# Minibinder design against a DUF2442 domain-containing protein

Target sequence: MSTLDKTSDNKIINKRSKDPFDRLIFEKGLRATEIMVNKKLRTMVVLLNNGIVIKVPIDLYNGLKNATQEQLNKWELISGGVGIHWKSLNEDLSLKGLIKESVMASALNRLEGKTKGELSIF

Starting minibinder sequence: MSIEEVLEEIYKEVEEIADKSPKGSPVALSKVFELAAEAYEQVVLRAKSPEELEKGEKIFDKYKNKIFEILVDLFDN

Backbone model:
Amino acid sequence: MSTLDKTSDNKIINKRSKDPFDRLIFEKGLRATEIMVNKKLRTMVVLLNNGIVIKVPIDLYNGLKNATQEQLNKWELISGGVGIHWKSLNEDLSLKGLIKESVMASALNRLEGKTKGELSIF
Amino acid sequence: MSIEEVLEEIYKEVEEIADKSPKGSPVALSKVFELAAEAYEQVVLRAKSPEELEKGEKIFDKYKNKIFEILVDLFDN
């Protein structure tokens, strides 16, 4: 086993911390600080403690998409912003999942914008 | 260019941003996040079949992790 340790094996170190989303949250302290959910706009905005804002459609979440605005407003942070809980909807969302979904949602929105605005040059 | 070549170019752009930016820069962090979205966009645009999309998504998962590893290093807590 010493040869694996001796290799300064980035694979071994990466195995303990190999998910960069977990490292951002649990090593670097990335947290949600504020949530704004808008039923009319079908959008949830999540403010992170480093000033980044992420957006996800609420329709991605069966527990949120049919909720009233009043129910959507009753969120609370889990573990200081590692997750979000809506007690009245029995819905929990992780910050990690929200970050991943926001990347996908942004990509799809970019594709729709190119189709709606004018023909893509690709 | 193949999907992998395009994603490698995007990854190099992420590396340049990280090299030239102060740690914790909200502008740099946001640009890196936008480039991750662009990487997935390119996979979707270039896939001509469900099989190519599936292959491209596996390549994207590799680059997503590489890009977010740079985000970890760029993040200043």

All structures and binding outcomes described here come from computation, and none has been measured.

## Hydrophobic contacts on helices 2 and 3

Changing the binder's Tyr40 to Met weakens the modelled interaction relative to the starting design, which serves as the parent until a variant improves on it. From helix 2, the tyrosine lies against target Met104 and Ala107. The variant cannot be placed reliably on the target, so it is only an inference that a flexible methionine covers this patch less well than a ring.

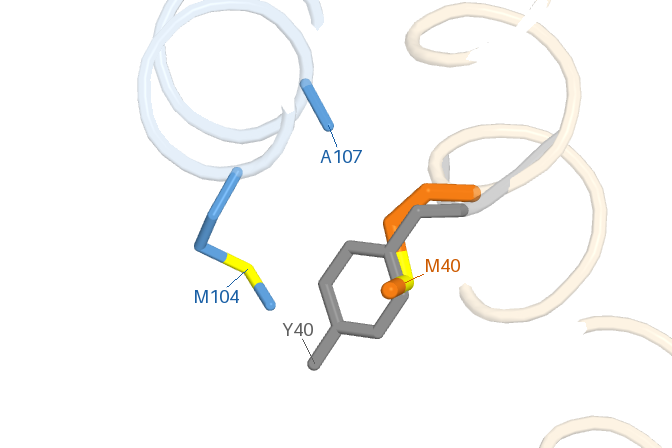
Tyr40 to Met beside target Met104 and Ala107, with the old side chain in gray, the new one in orange and target residues in blue. Each close-up shows one of several predicted models, with close polar atoms joined by dashes; the text follows the consensus of the predictions, so the two can differ.

With Phe68 to Met, in the binder's helix 3, the modelled interaction also gets weaker. The parent's phenylalanine bridges two stretches of the target, touching Pro20, Phe21 and Leu24 in one and Ile99 and Val103 in the other. Methionine may be too narrow to fill that space, though its own position is uncertain.

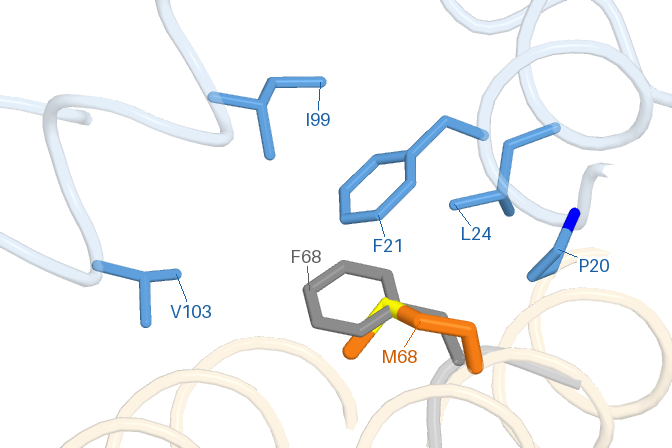
Phe68 to Met, with target Pro20, Phe21, Leu24, Ile99 and Val103.

One turn along the same helix, Val72 to Asp gives a weaker modelled interaction. Valine nestles among target Pro20, Arg23, Leu24 and Lys28. The basic residues might seem to invite an acid, but this design yields no dependable binding geometry. The site probably needs nonpolar packing, and aspartate is also a poor helix former.

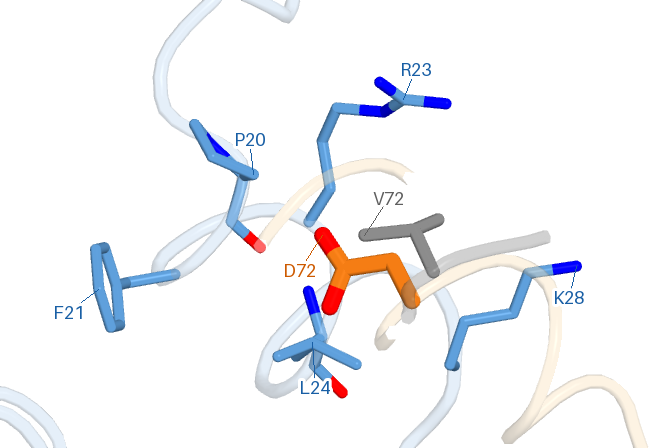
Val72 to Asp, overlaid on the parent's pose, with target Pro20, Phe21, Arg23, Leu24 and Lys28.

## Helix 2 opposite target Arg110 and Leu111

The modelled interaction weakens when the binder's Glu34 changes to Leu. The glutamate forms a salt bridge with target Arg110, which leucine cannot do. That loss is a plausible cause, although where the variant sits is unclear.

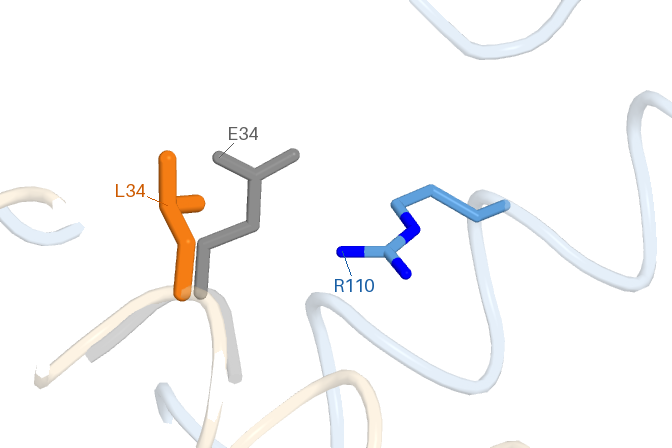
Glu34 to Leu beside target Arg110.

Val44 to Thr, further along the binder's helix 2, makes the modelled interaction weaker. Valine touches target Leu111, and threonine has nearly the same shape with a hydroxyl replacing a methyl. The new contacts are uncertain, but a polar group is likely a poor partner for leucine.

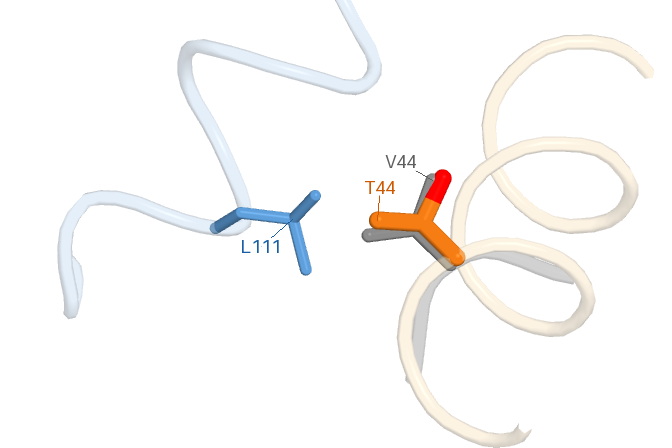
Val44 to Thr beside target Leu111.

A weaker modelled interaction also follows from changing the binder's Glu41 to Gln. The glutamate rests against target Arg110 and Leu111 and forms salt bridges with Arg110 and Lys114. Glutamine keeps the size and drops the charge, suggesting that charge matters here, though there is no trustworthy pose to confirm it.

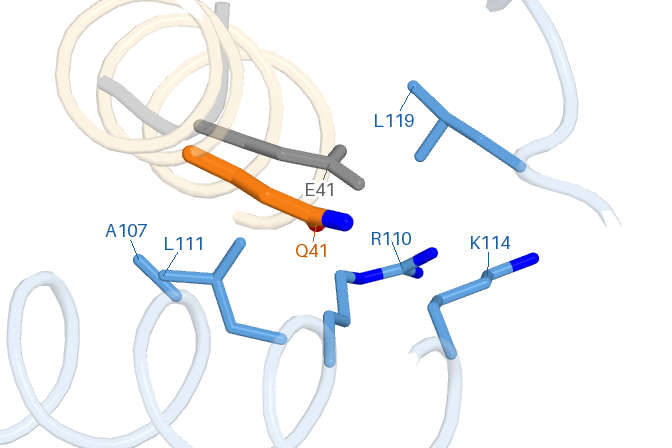
Glu41 to Gln, with target residues including Arg110, Leu111 and Lys114.

Back at binder position 34, Glu34 to Phe weakens the modelled interaction. An aromatic ring can in principle stack on arginine, but the prediction does not settle on an arrangement. Both leucine and phenylalanine remove the acid that pairs with target Arg110, which may explain their shared result. The starting design remains the parent.

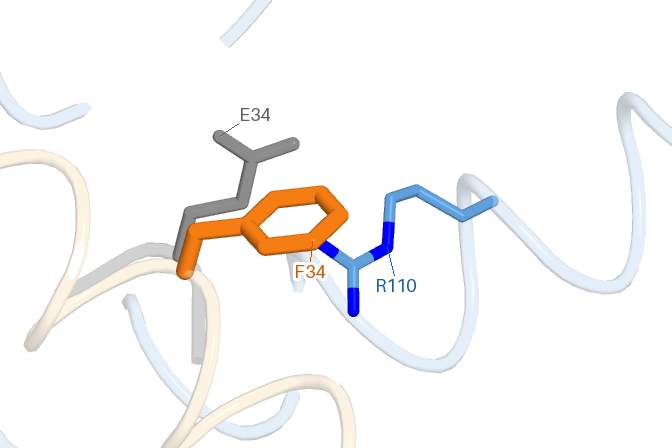
Glu34 to Phe beside target Arg110.

## Helix 3 opposite target Phe21 and Leu24

Changing the binder's Leu71 to Met makes the modelled interaction much stronger, and this design becomes the parent. Both side chains touch target Leu24, so the contacts do not explain the size of the gain. Unbranched methionine may simply adapt better to that surface.

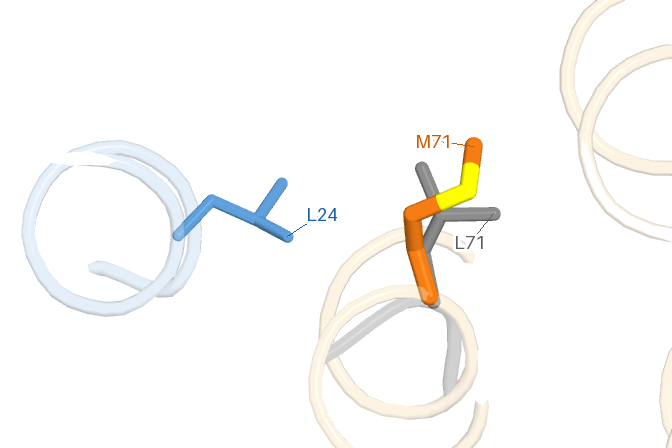
Leu71 to Met beside target Leu24.

With Lys64 to Leu added on the same helix, the modelled interaction again gets much stronger, and the change is carried forward alongside Met71. Lysine lies against target Phe21 but brings its positive charge close to target Lys100. Leucine keeps the Phe21 contact and presumably relieves the repulsion. Compared with the parent, binder Ala36 also gains contact with target Val103, and binder Phe60 with target Met104, which suggests closer seating of both helices.

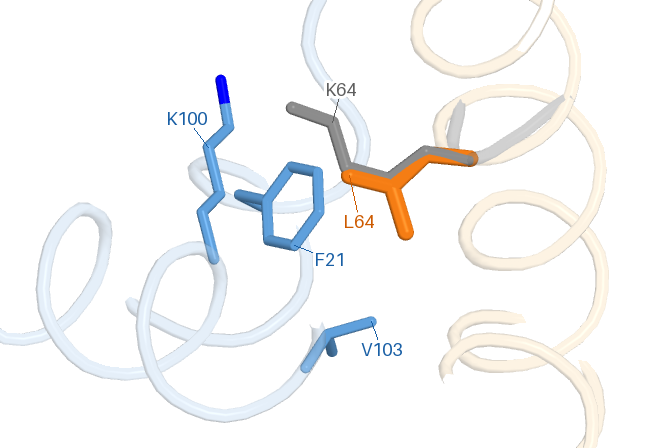
Lys64 to Leu, with the earlier binder overlaid on the new pose, near target Phe21, Lys100 and Val103.

## Packing around target Met104 and Leu24

Tyr40 to Trp in the binder leaves the modelled interaction weaker. In this parent, tyrosine reaches target Met104, Ala107 and Leu108. Tryptophan keeps Met104 and Ala107 but loses Leu108, and binder Leu29 parts from target Ile52. Since methionine also fared worse, tyrosine's particular shape seems to matter more than bulk or hydrophobicity alone.

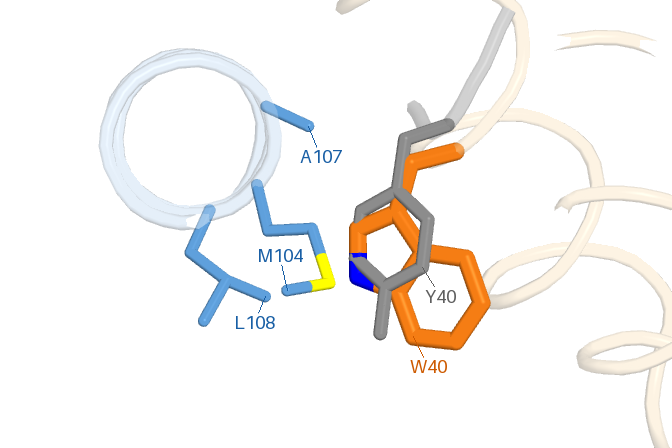
Tyr40 to Trp, with target Met104, Ala107 and Leu108.

The modelled interaction gets much weaker when the binder's Met71 changes to Lys. Methionine's contact with target Leu24 disappears, and lysine finds no lasting partner. Binder Phe33 picks up target Ser106, but binder Leu29 and Ala36 lose target Ile52 and Val103, respectively. A charge at this nonpolar spot appears to disturb the wider interface, and the parent keeps Met71.

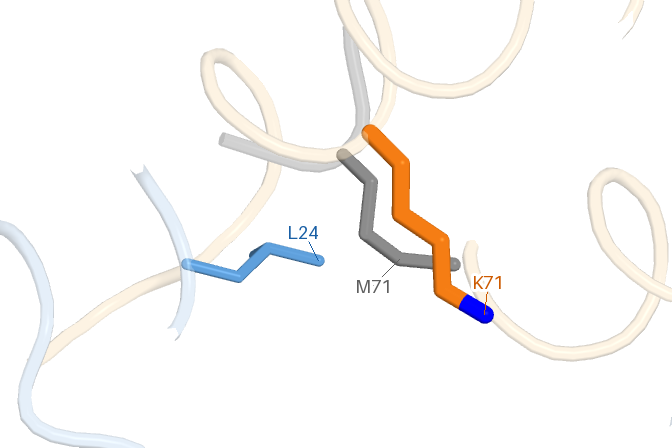
Met71 to Lys beside target Leu24.

## Helix 1 and the edge near target Asn50

Glu15 to Leu, on the binder's helix 1, leaves the modelled interaction about the same and is not kept. Neither residue makes a persistent contact with the target, which fits the lack of effect.

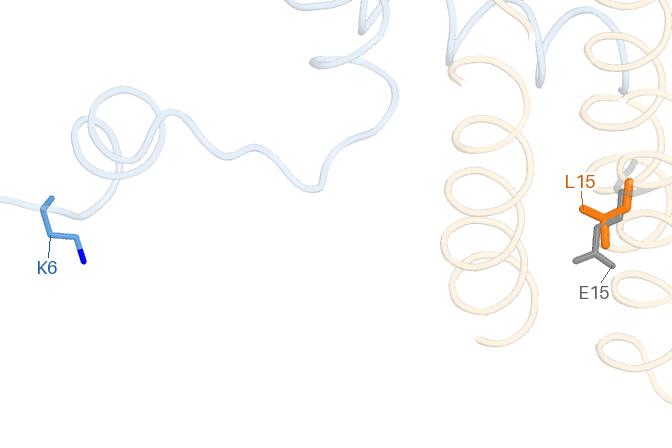
Glu15 to Leu, with target Lys6.

In the loop after the binder's helix 3, Phe75 to Tyr makes little difference to the modelled interaction. Either ring sits against target Leu24, Lys28, Leu30 and Asn50. The hydroxyl seems to be tolerated without adding anything, and Phe75 stays.

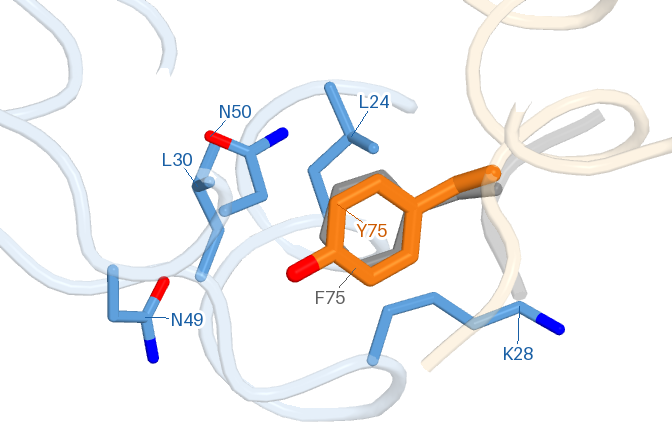
Phe75 to Tyr, with target Leu24, Lys28, Leu30, Asn49 and Asn50.

Changing Leu29 to Gln, in the binder's helix 2, strengthens the modelled interaction and gives a new parent. Leucine touches only target Ile52, whereas glutamine lies against both Ile52 and Asn50 and hydrogen bonds to Asn50. Its amide probably suits this partly polar edge while its methylenes preserve the packing.

Other shifts may contribute. Binder Phe33 gains target Ile52, binder Leu64 gains target Lys100, and binder Phe75 gains target Gly29. Meanwhile, Phe33 loses target Ser102 and Val103, and binder Phe68 also loses Val103.

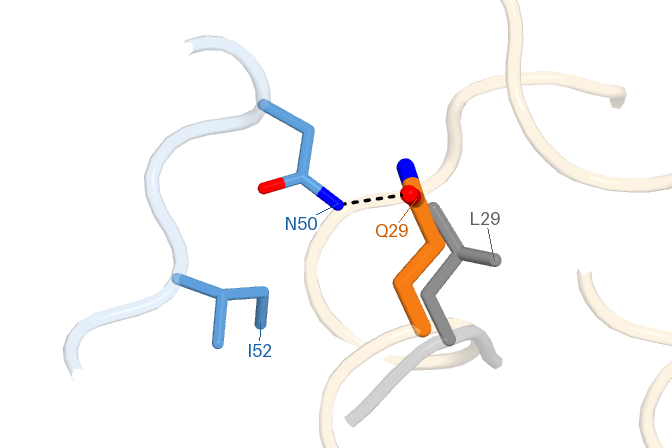
Leu29 to Gln, with target Asn50 and Ile52.

## The rim beside target Arg110

The modelled interaction is essentially unchanged by Glu38 to Asn on the binder's helix 2, so the parent stands. Glutamate only grazes target Arg110, while asparagine hydrogen bonds to it. The new bond may do little more than replace one to water.

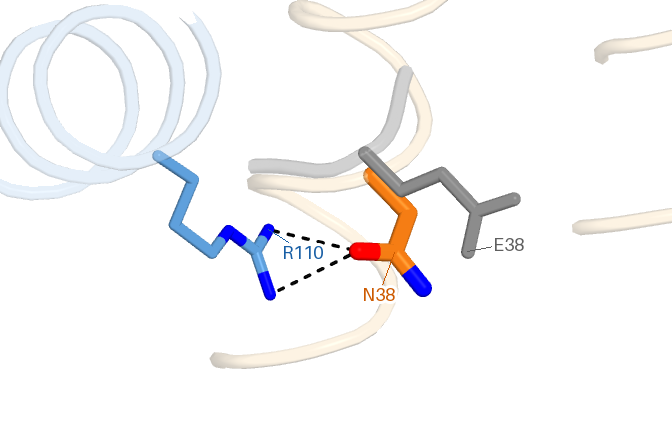
Glu38 to Asn beside target Arg110.

At the same position, Glu38 to Asp holds the modelled interaction roughly level and is not adopted. The shorter acid turns the glancing contact into a salt bridge with target Arg110. Binder Glu34 and Glu41 already engage that arginine, which could be why neither replacement helps.

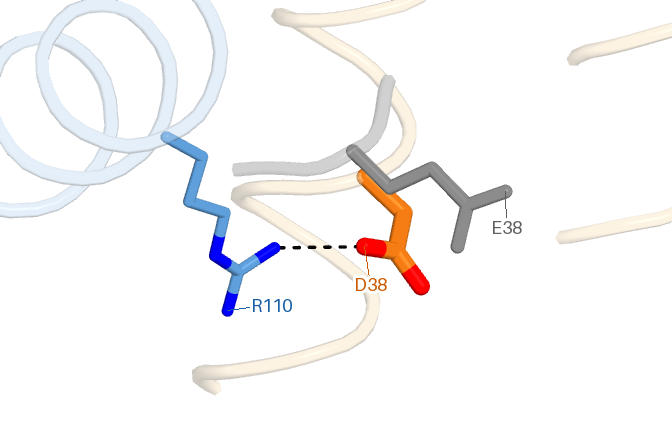
Glu38 to Asp beside target Arg110.

## The interface as a whole

The best design combines Leu29 to Gln, Lys64 to Leu and Leu71 to Met. Its modelled interaction is much stronger than that of the starting design, and its interface is predicted with confidence.

Its sequence: MSIEEVLEEIYKEVEEIADKSPKGSPVAQSKVFELAAEAYEQVVLRAKSPEELEKGEKIFDKYLNKIFEIMVDLFDN

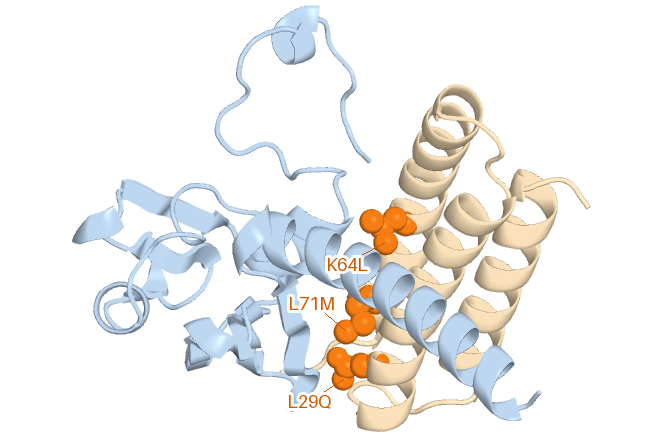
The final complex, with the target in pale blue, the binder in pale orange and the changed side chains Gln29, Leu64 and Met71 as orange spheres.

The predictions favor a binder whose helix 3 and following loop lay nonpolar side chains over target Pro20, Phe21 and Leu24. That means leucine at 64, phenylalanine at 68, methionine at 71, valine at 72 and an aromatic ring at 75. On helix 2, they favor tyrosine at 40 and valine at 44 against the target surface running from Met104 to Leu111. Binder Phe33 adds packing against target Ile52, Ile54 and Ile99, although no design varies it.

Among polar residues, the predictions favor glutamine at binder position 29 for target Asn50, and glutamates at 34 and 41 near target Arg110 and Lys114. In the best design, Glu41 keeps its salt bridges, while Glu34 meets Arg110 through a backbone hydrogen bond.

They disfavor lysine at binder positions 64 and 71, aspartate at 72, threonine at 44, and the tested replacements for the rings at 40 and 68 and the acids at 34 and 41. An extra polar contact from position 38 brings no clear predicted benefit.